# Covering an aromatic helix and loop on an acyltransferase

A binder at this site has to cover a largely greasy, aromatic helix while accommodating its arginines and the polar backbone of an adjoining loop. The target is an acyltransferase from *Paludibacterium yongneupense*, possibly a single domain of it, and the starting design is a helical minibinder of 63 residues.

Target sequence: MSRSMVRIICSKGGRFMQAFIQRWKALRNGAWISLGATLEIEPGGVLKVGRGVRIIRGSLVTVQKGAELVLEDGVWIGPYNIIYCAEHIHIGRNTRISHFCSIVDNNYDFRAGEDYFTAPKKTGGISIGRNSWLGAGSTVLRGVTIGEYCVLGANTLLQRGSLPAGTLCARTPDENRYSRIFAD

Starting binder: MLEMMKEFVNAMSPDDKKLIAKYIVVESDDPELNKKMKAALKAGDADKMGDLILEFSEQMMNQ

The predicted pose of the binder on its target:
Amino acid sequence: MSRSMVRIICSKGGRFMQAFIQRWKALRNGAWISLGATLEIEPGGVLKVGRGVRIIRGSLVTVQKGAELVLEDGVWIGPYNIIYCAEHIHIGRNTRISHFCSIVDNNYDFRAGEDYFTAPKKTGGISIGRNSWLGAGSTVLRGVTIGEYCVLGANTLLQRGSLPAGTLCARTPDENRYSRIFAD
Amino acid sequence: MLEMMKEFVNAMSPDDKKLIAKYIVVESDDPELNKKMKAALKAGDADKMGDLILEFSEQMMNQ
Repeated sequence: MSRSMVRIICSKGGRFMQAFIQRWKALRNGAWISLGATLEIEPGGVLKVGRGVRIIRGSLVTVQKGAELVLEDGVWIGPYNIIYCAEHIHIGRNTRISHFCSIVDNNYDFRAGEDYFTAPKKTGGISIGRNSWLGAGSTVLRGVTIGEYCVLGANTLLQRGSLPAGTLCARTPDENRYSRIFAD
Repeated sequence: MLEMMKEFVNAMSPDDKKLIAKYIVVESDDPELNKKMKAALKAGDADKMGDLILEFSEQMMNQ
């Protein structure tokens, strides 16, 4: 239900006061943002947090100007994750992100002869369906769509493309391996 | 800075103070503060919870 989400935006005041208000707003909505997590929300960026959402210590969540990050009810962001939202990232109900994952919806358009910091950014939304599980160390890049009930094995790299609902995507020592979790 | 936090905490309802107090017990690694906060929670002492929330805030601002 959309009215159950808390909108966390850039507010005026010192760093500690902003962090305190963010956690207080989340708590009043049944969400829990660890004191050890870092939220960097630029003016014009929006973080929407559903009920039961947890963001655990060590995680860094960045929402850039004009960007929107949506964490639906029950989403679990484990410790030491990086979520870098420059356009739009949507994580569906009850999805769990283990630890040391990177979910990044942008990349610099880096070419020979261009300055790294002045190159234009390329963005693409990321969507992760409900009831999915991202294994530790996984990386999800711009433009990826992950269906519901998906499981990523540890250290899985997903580049542009989609995983159908109910897919297990896991790495072997040499390459990524794919299996359907649910029988047809 | 602490004055603004004091005003913010004093405006909290007893239920809000209880909610924040529980959060601090989980998030703080100060065993003495946590012992006092648990006692205030058990007693339902919202004024003491407020005082302890301010003590925690001061510790965090000084880090």

Nothing here was measured experimentally: both the structures and the effects on binding are computed. Each variant is made from, and compared with, the baseline, meaning the best design so far.

## The hydrophobic face of the target helix

The first variant combines M5W and M12E. Binder Met5 lies against target Phe16, Met17 and Phe20, and binder Met12, in a loop, also touches Phe20. Predicted affinity decreases sharply, and the binder cannot be placed reliably. Crowding by tryptophan or a charge beside the phenyl ring could be responsible.

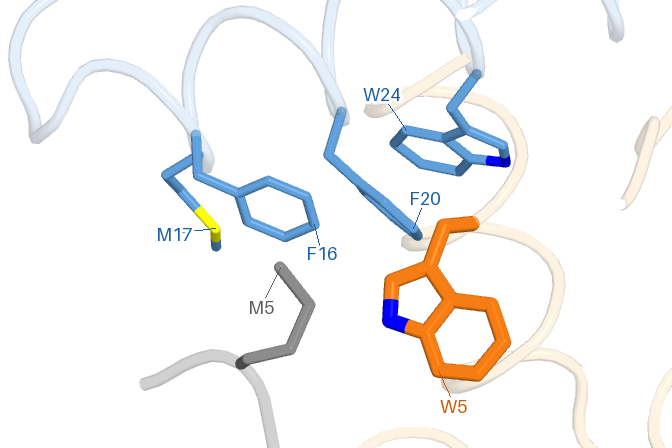
M5W, overlaid on the baseline pose near target Phe16, Met17, Phe20 and Trp24, with the old side chain gray, the new one orange and target residues blue. Dashes in these pictures mark polar contacts in a single prediction; the description keeps to bonds found in a majority of the models.

F8H and S57R replace binder Phe8, which meets target Met17, Phe20, Ile21 and Trp24, and binder Ser57, which touches target Phe16. By the model, this variant is far less likely to bind. No dependable arrangement emerges, plausibly because both swaps bring strongly polar groups to an oily surface.

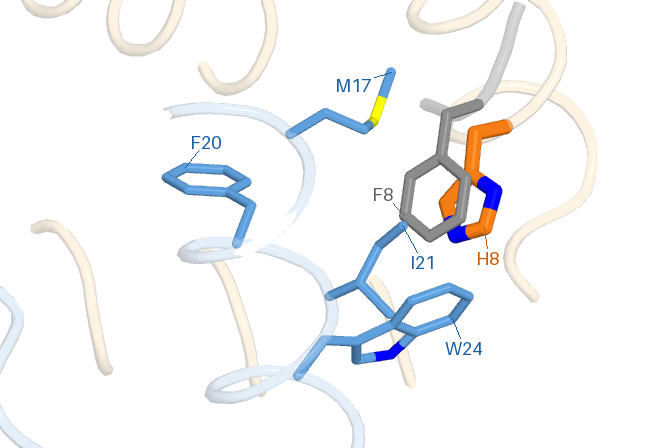
F8H beside target Met17, Phe20, Ile21 and Trp24.

F56W and S57A alter the binder's fourth helix, where Phe56 touches target Leu35 and Ser57 touches target Phe16. The pair is predicted to stabilize the complex and joins the baseline. Trp56 reaches target Phe16 and Phe20, while Ala57 stays against Phe16. Binder Leu19 gains target Trp24, and binder Met5 loses Phe16. A broader ring and a helix-friendly methyl group may both contribute.

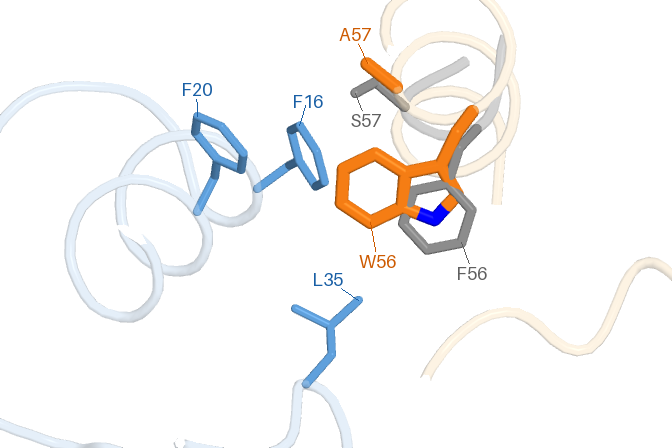
F56W and S57A with target Phe16, Phe20 and Leu35.

M1F changes the binder's terminal methionine, which only grazes target Gly14 and Met17, while A57P replaces the alanine against target Phe16. The variant is predicted to bind much more weakly. Both new residues touch Phe16, and binder Met12 gains target Trp24, so the contacts do not explain the loss. Proline may strain the fourth helix.

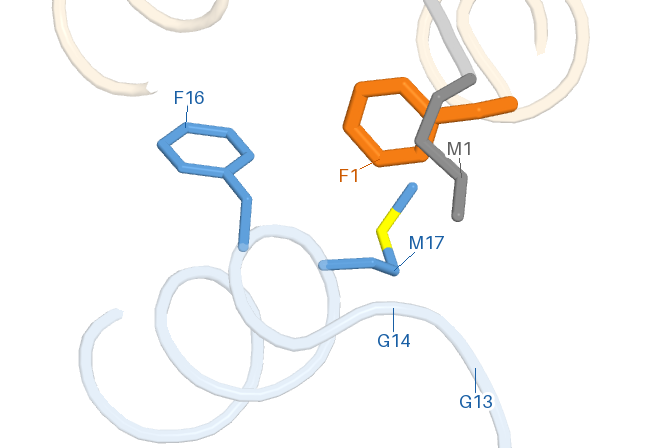
M1F near target Gly13, Gly14, Phe16 and Met17.

## Along the target helix toward the loop

M5R comes with Y23I. Binder Met5 now touches target Met17 and Phe20. Binder Tyr23 rests against target Arg23, Leu27 and Trp32 and hydrogen-bonds to the backbone of Ile33 and Leu35. The swaps are predicted to be very harmful, leaving the binding geometry uncertain. Isoleucine lacks tyrosine's hydroxyl and arginine brings charge to a nonpolar patch, so either could be the cause.

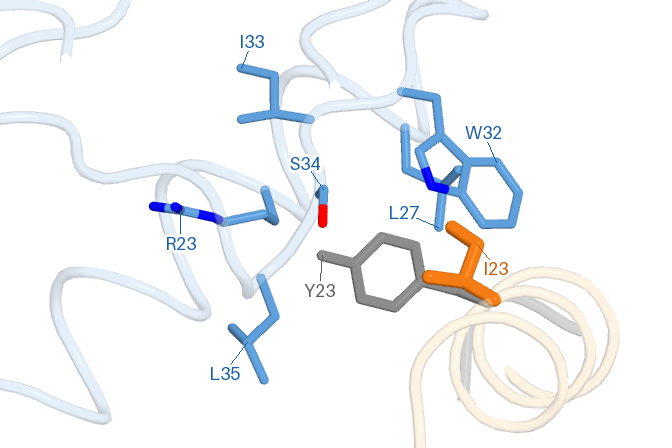
Y23I, overlaid on the baseline pose, with target Arg23, Leu27 and Trp32 through Leu35.

I20N acts alone on the binder's second helix, where Ile20 contacts target Phe20 and Trp24. Predicted affinity decreases steeply, and the model finds no convincing complex. A small amide probably gives up water here without covering the rings well.

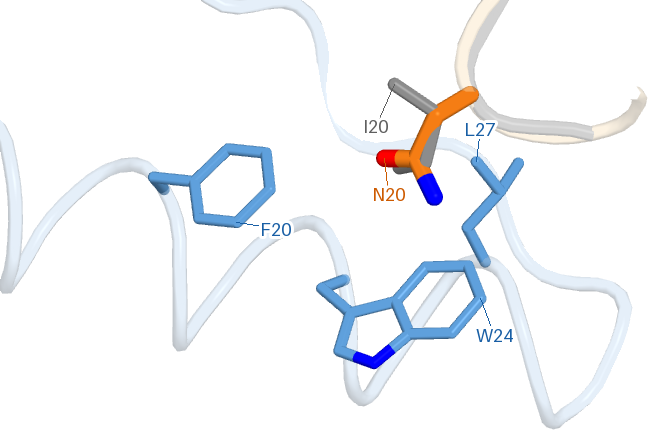
I20N, overlaid on the baseline pose, beside target Phe20, Trp24 and Leu27.

I20Y replaces that same isoleucine against target Phe20 and Trp24. Predicted affinity increases, and the swap is carried forward. Binder Tyr20 keeps both partners, extends to target Arg23 and Leu27, and hydrogen-bonds to the Phe20 backbone. Elsewhere, binder Met5 and Phe8 pick up target Phe16 and Met17 respectively, and binder Asp16 hydrogen-bonds to Trp24 as binder Leu19 leaves it. Compared with asparagine, tyrosine suggests that a polar group suits this spot when a large nonpolar surface carries it to a partner.

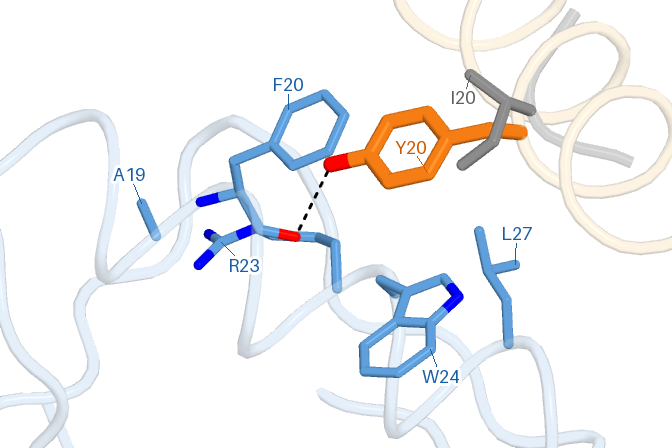
I20Y among target Ala19, Phe20, Arg23, Trp24 and Leu27.

## Around target Phe16

M5P removes the binder methionine spanning target Phe16, Met17 and Phe20. It is predicted to destabilize the complex severely, and no trustworthy placement remains. Proline likely both disturbs the first helix and falls short of methionine's reach.

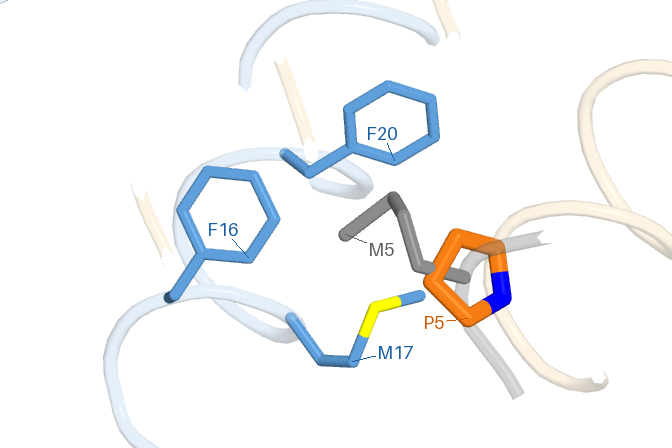
M5P beside target Phe16, Met17 and Phe20.

W56E and M61I change binder Trp56, now covering target Phe16, Phe20 and Leu35, and binder Met61, which leans on Phe16. Binding becomes far less likely by the model, with no reliable contacts to inspect. Trading an indole for a carboxylate among hydrophobic residues is the likelier cause, though the swaps are not separated.

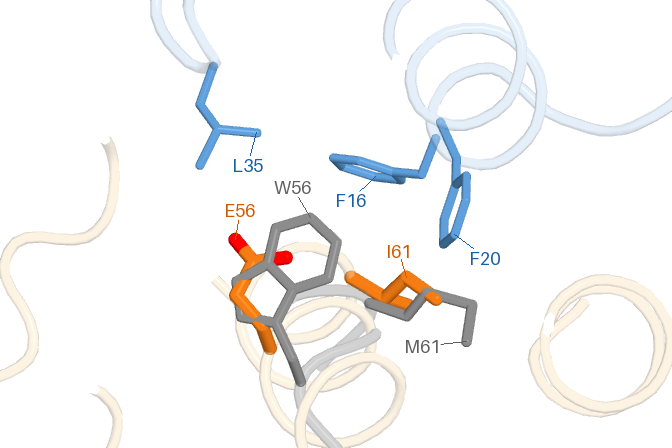
W56E and M61I with target Phe16, Phe20 and Leu35.

## The target loop and the adjoining helix end

D16E and E27V sit at opposite ends of the binder's second helix. Asp16 forms a salt bridge with target Arg28 and a hydrogen bond with target Trp24. Glu27 lies along target Trp32, Ser34 and Leu35, hydrogen-bonding to Trp32 and the Leu35 backbone. Much weaker binding is predicted, without a well-defined complex. Valine's side chain cannot form those bonds, and the longer acid at position 16 may fit its partners poorly.

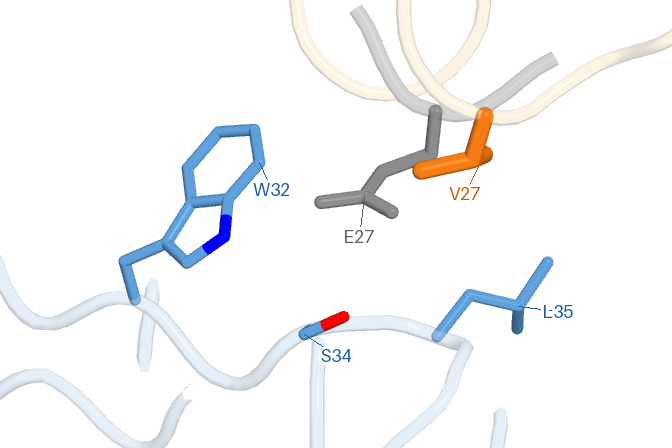
E27V next to target Trp32, Ser34 and Leu35.

K22Y replaces a binder lysine that just brushes target Trp32. The swap is predicted to be harmless but brings no clear gain, so the baseline keeps Lys22. The tyrosine does settle against Trp32, suggesting that extra contact at this edge is worth little.

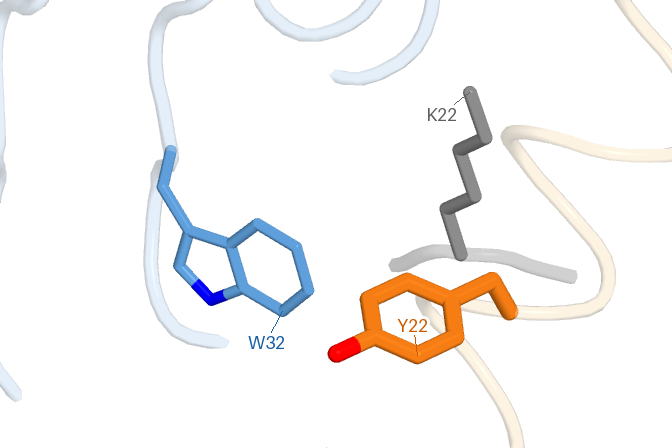
K22Y beside target Trp32.

E27D shortens the binder acid that bonds to target Trp32 and the Leu35 backbone. A large decrease in predicted affinity follows. Asp27 keeps the backbone bond and adds one to target Ser34, but loses Trp32 entirely. Binder Asp16 also loses its bond to target Trp24, and binder Tyr20 its contact with target Arg23. Since charge is unchanged, reach and geometry probably matter.

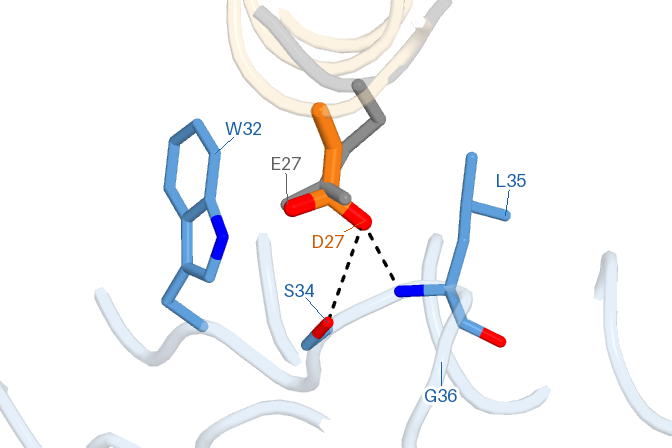
E27D with target Trp32, Ser34, Leu35 and Gly36.

M5L and E27F alter binder Met5, against target Phe16, Met17 and Phe20, and binder Glu27, bonded to the target loop. Together they are predicted to destabilize the complex greatly, and the binder's position becomes uncertain. Phenylalanine cannot replace the acid's hydrogen bonds, which may be enough to explain this. The effect of leucine alone is unknown.

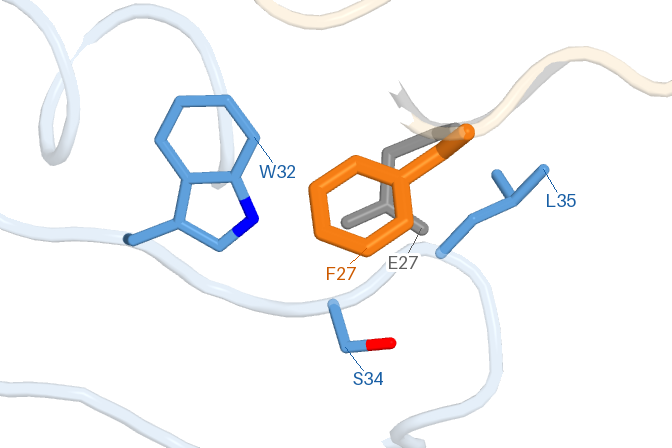
E27F, overlaid on the baseline pose, near target Trp32, Ser34 and Leu35.

L19V and I53M change binder Leu19, which touches target Leu27, and binder Ile53, which touches target Phe20. The model rates the pair as very harmful. Val19 retains Leu27, but Met53 finds no lasting target partner. Binder Asp16 loses its bond to target Trp24, while binder Tyr20 and Trp56 lose target Arg23 and Phe16 respectively. Altered side-chain shapes may shift packing across the interface.

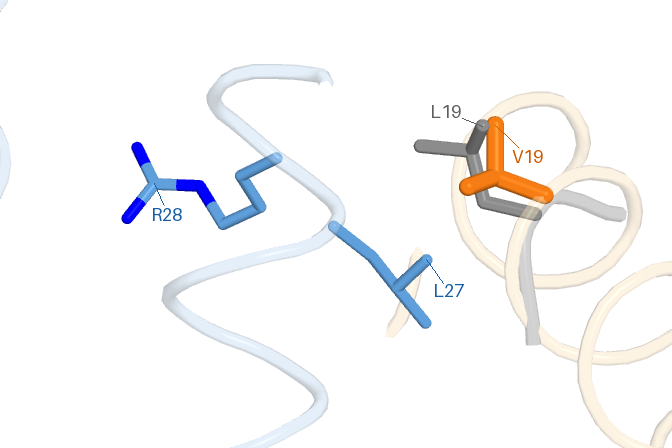
L19V beside target Leu27 and Arg28.

V26I and E27A replace binder Val26, resting on target Trp32, and its loop-bonded neighbor Glu27. Predicted affinity decreases, though less than in the other Glu27 variants. Ile26 keeps Trp32, while Ala27 touches only target Leu35. Binder Leu19 and Trp56 lose target Leu27 and Phe16 respectively. Missing hydrogen bonds are a likely cost, but the contacts do not explain why this pair fares better than E27D.

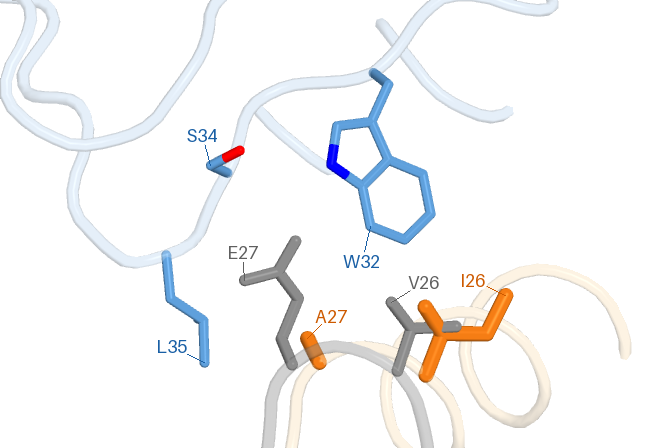
V26I and E27A with target Trp32, Ser34 and Leu35.

## Beside the target's tryptophans

F8L and V26K change binder Phe8, against target Met17, Phe20, Ile21 and Trp24, and binder Val26, against target Trp32. The variant is predicted to bind more tightly and becomes the baseline. Leu8 keeps all those partners except Met17, which binder Met4 now touches, and binder Met12 gains Trp24. Lys26 stays on Trp32. The smaller leucine may let its neighbors close in, and lysine can lie favorably along an indole, but neither swap is tested alone.

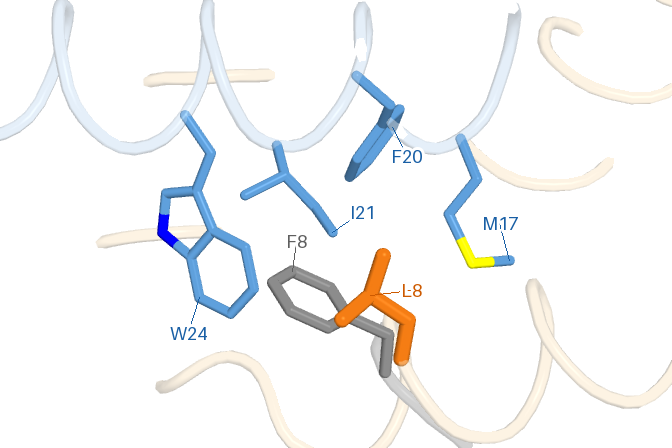
F8L among target Met17, Phe20, Ile21 and Trp24.

## The whole interface

The best design overall carries F8L, I20Y, V26K, F56W and S57A. By the model, it is far more likely to bind than the start, and its interface is predicted with confidence.

Final binder: MLEMMKELVNAMSPDDKKLYAKYIVKESDDPELNKKMKAALKAGDADKMGDLILEWAEQMMNQ

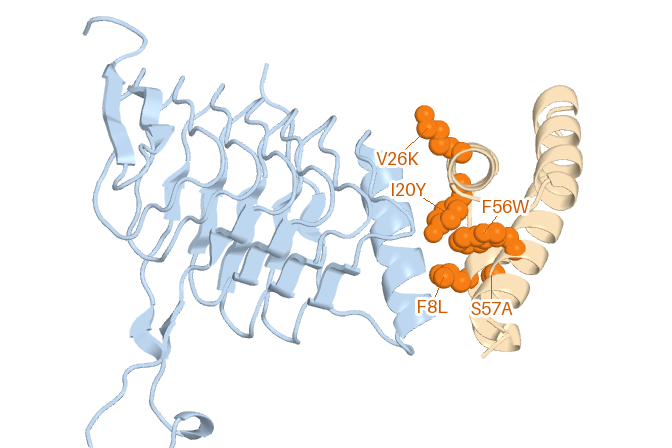
The final complex, with the target pale blue, the binder pale orange and side chains that differ from the start as orange spheres.

The predictions favor hydrophobic cover for target Phe16, Met17, Phe20 and Trp24, supplied by binder Met5, Leu8 and Met12 together with Ile53, Trp56, a small Ala57, Met60 and Met61. Support for most of these comes from paired swaps or contacts alone. The clearest single gain is binder Tyr20, whose ring covers the target helix while its hydroxyl reaches the backbone.

At the target loop, the model favors binder Tyr23 and the full reach of Glu27 for hydrogen bonding, with some freedom at positions 22 and 26. Binder Asp16 supplies an acid for target Arg28 and Trp24. The predictions argue against prolines in the contacting helices, charges facing the target's phenylalanines, a small polar residue at binder position 20, and a shorter or nonpolar replacement for Glu27.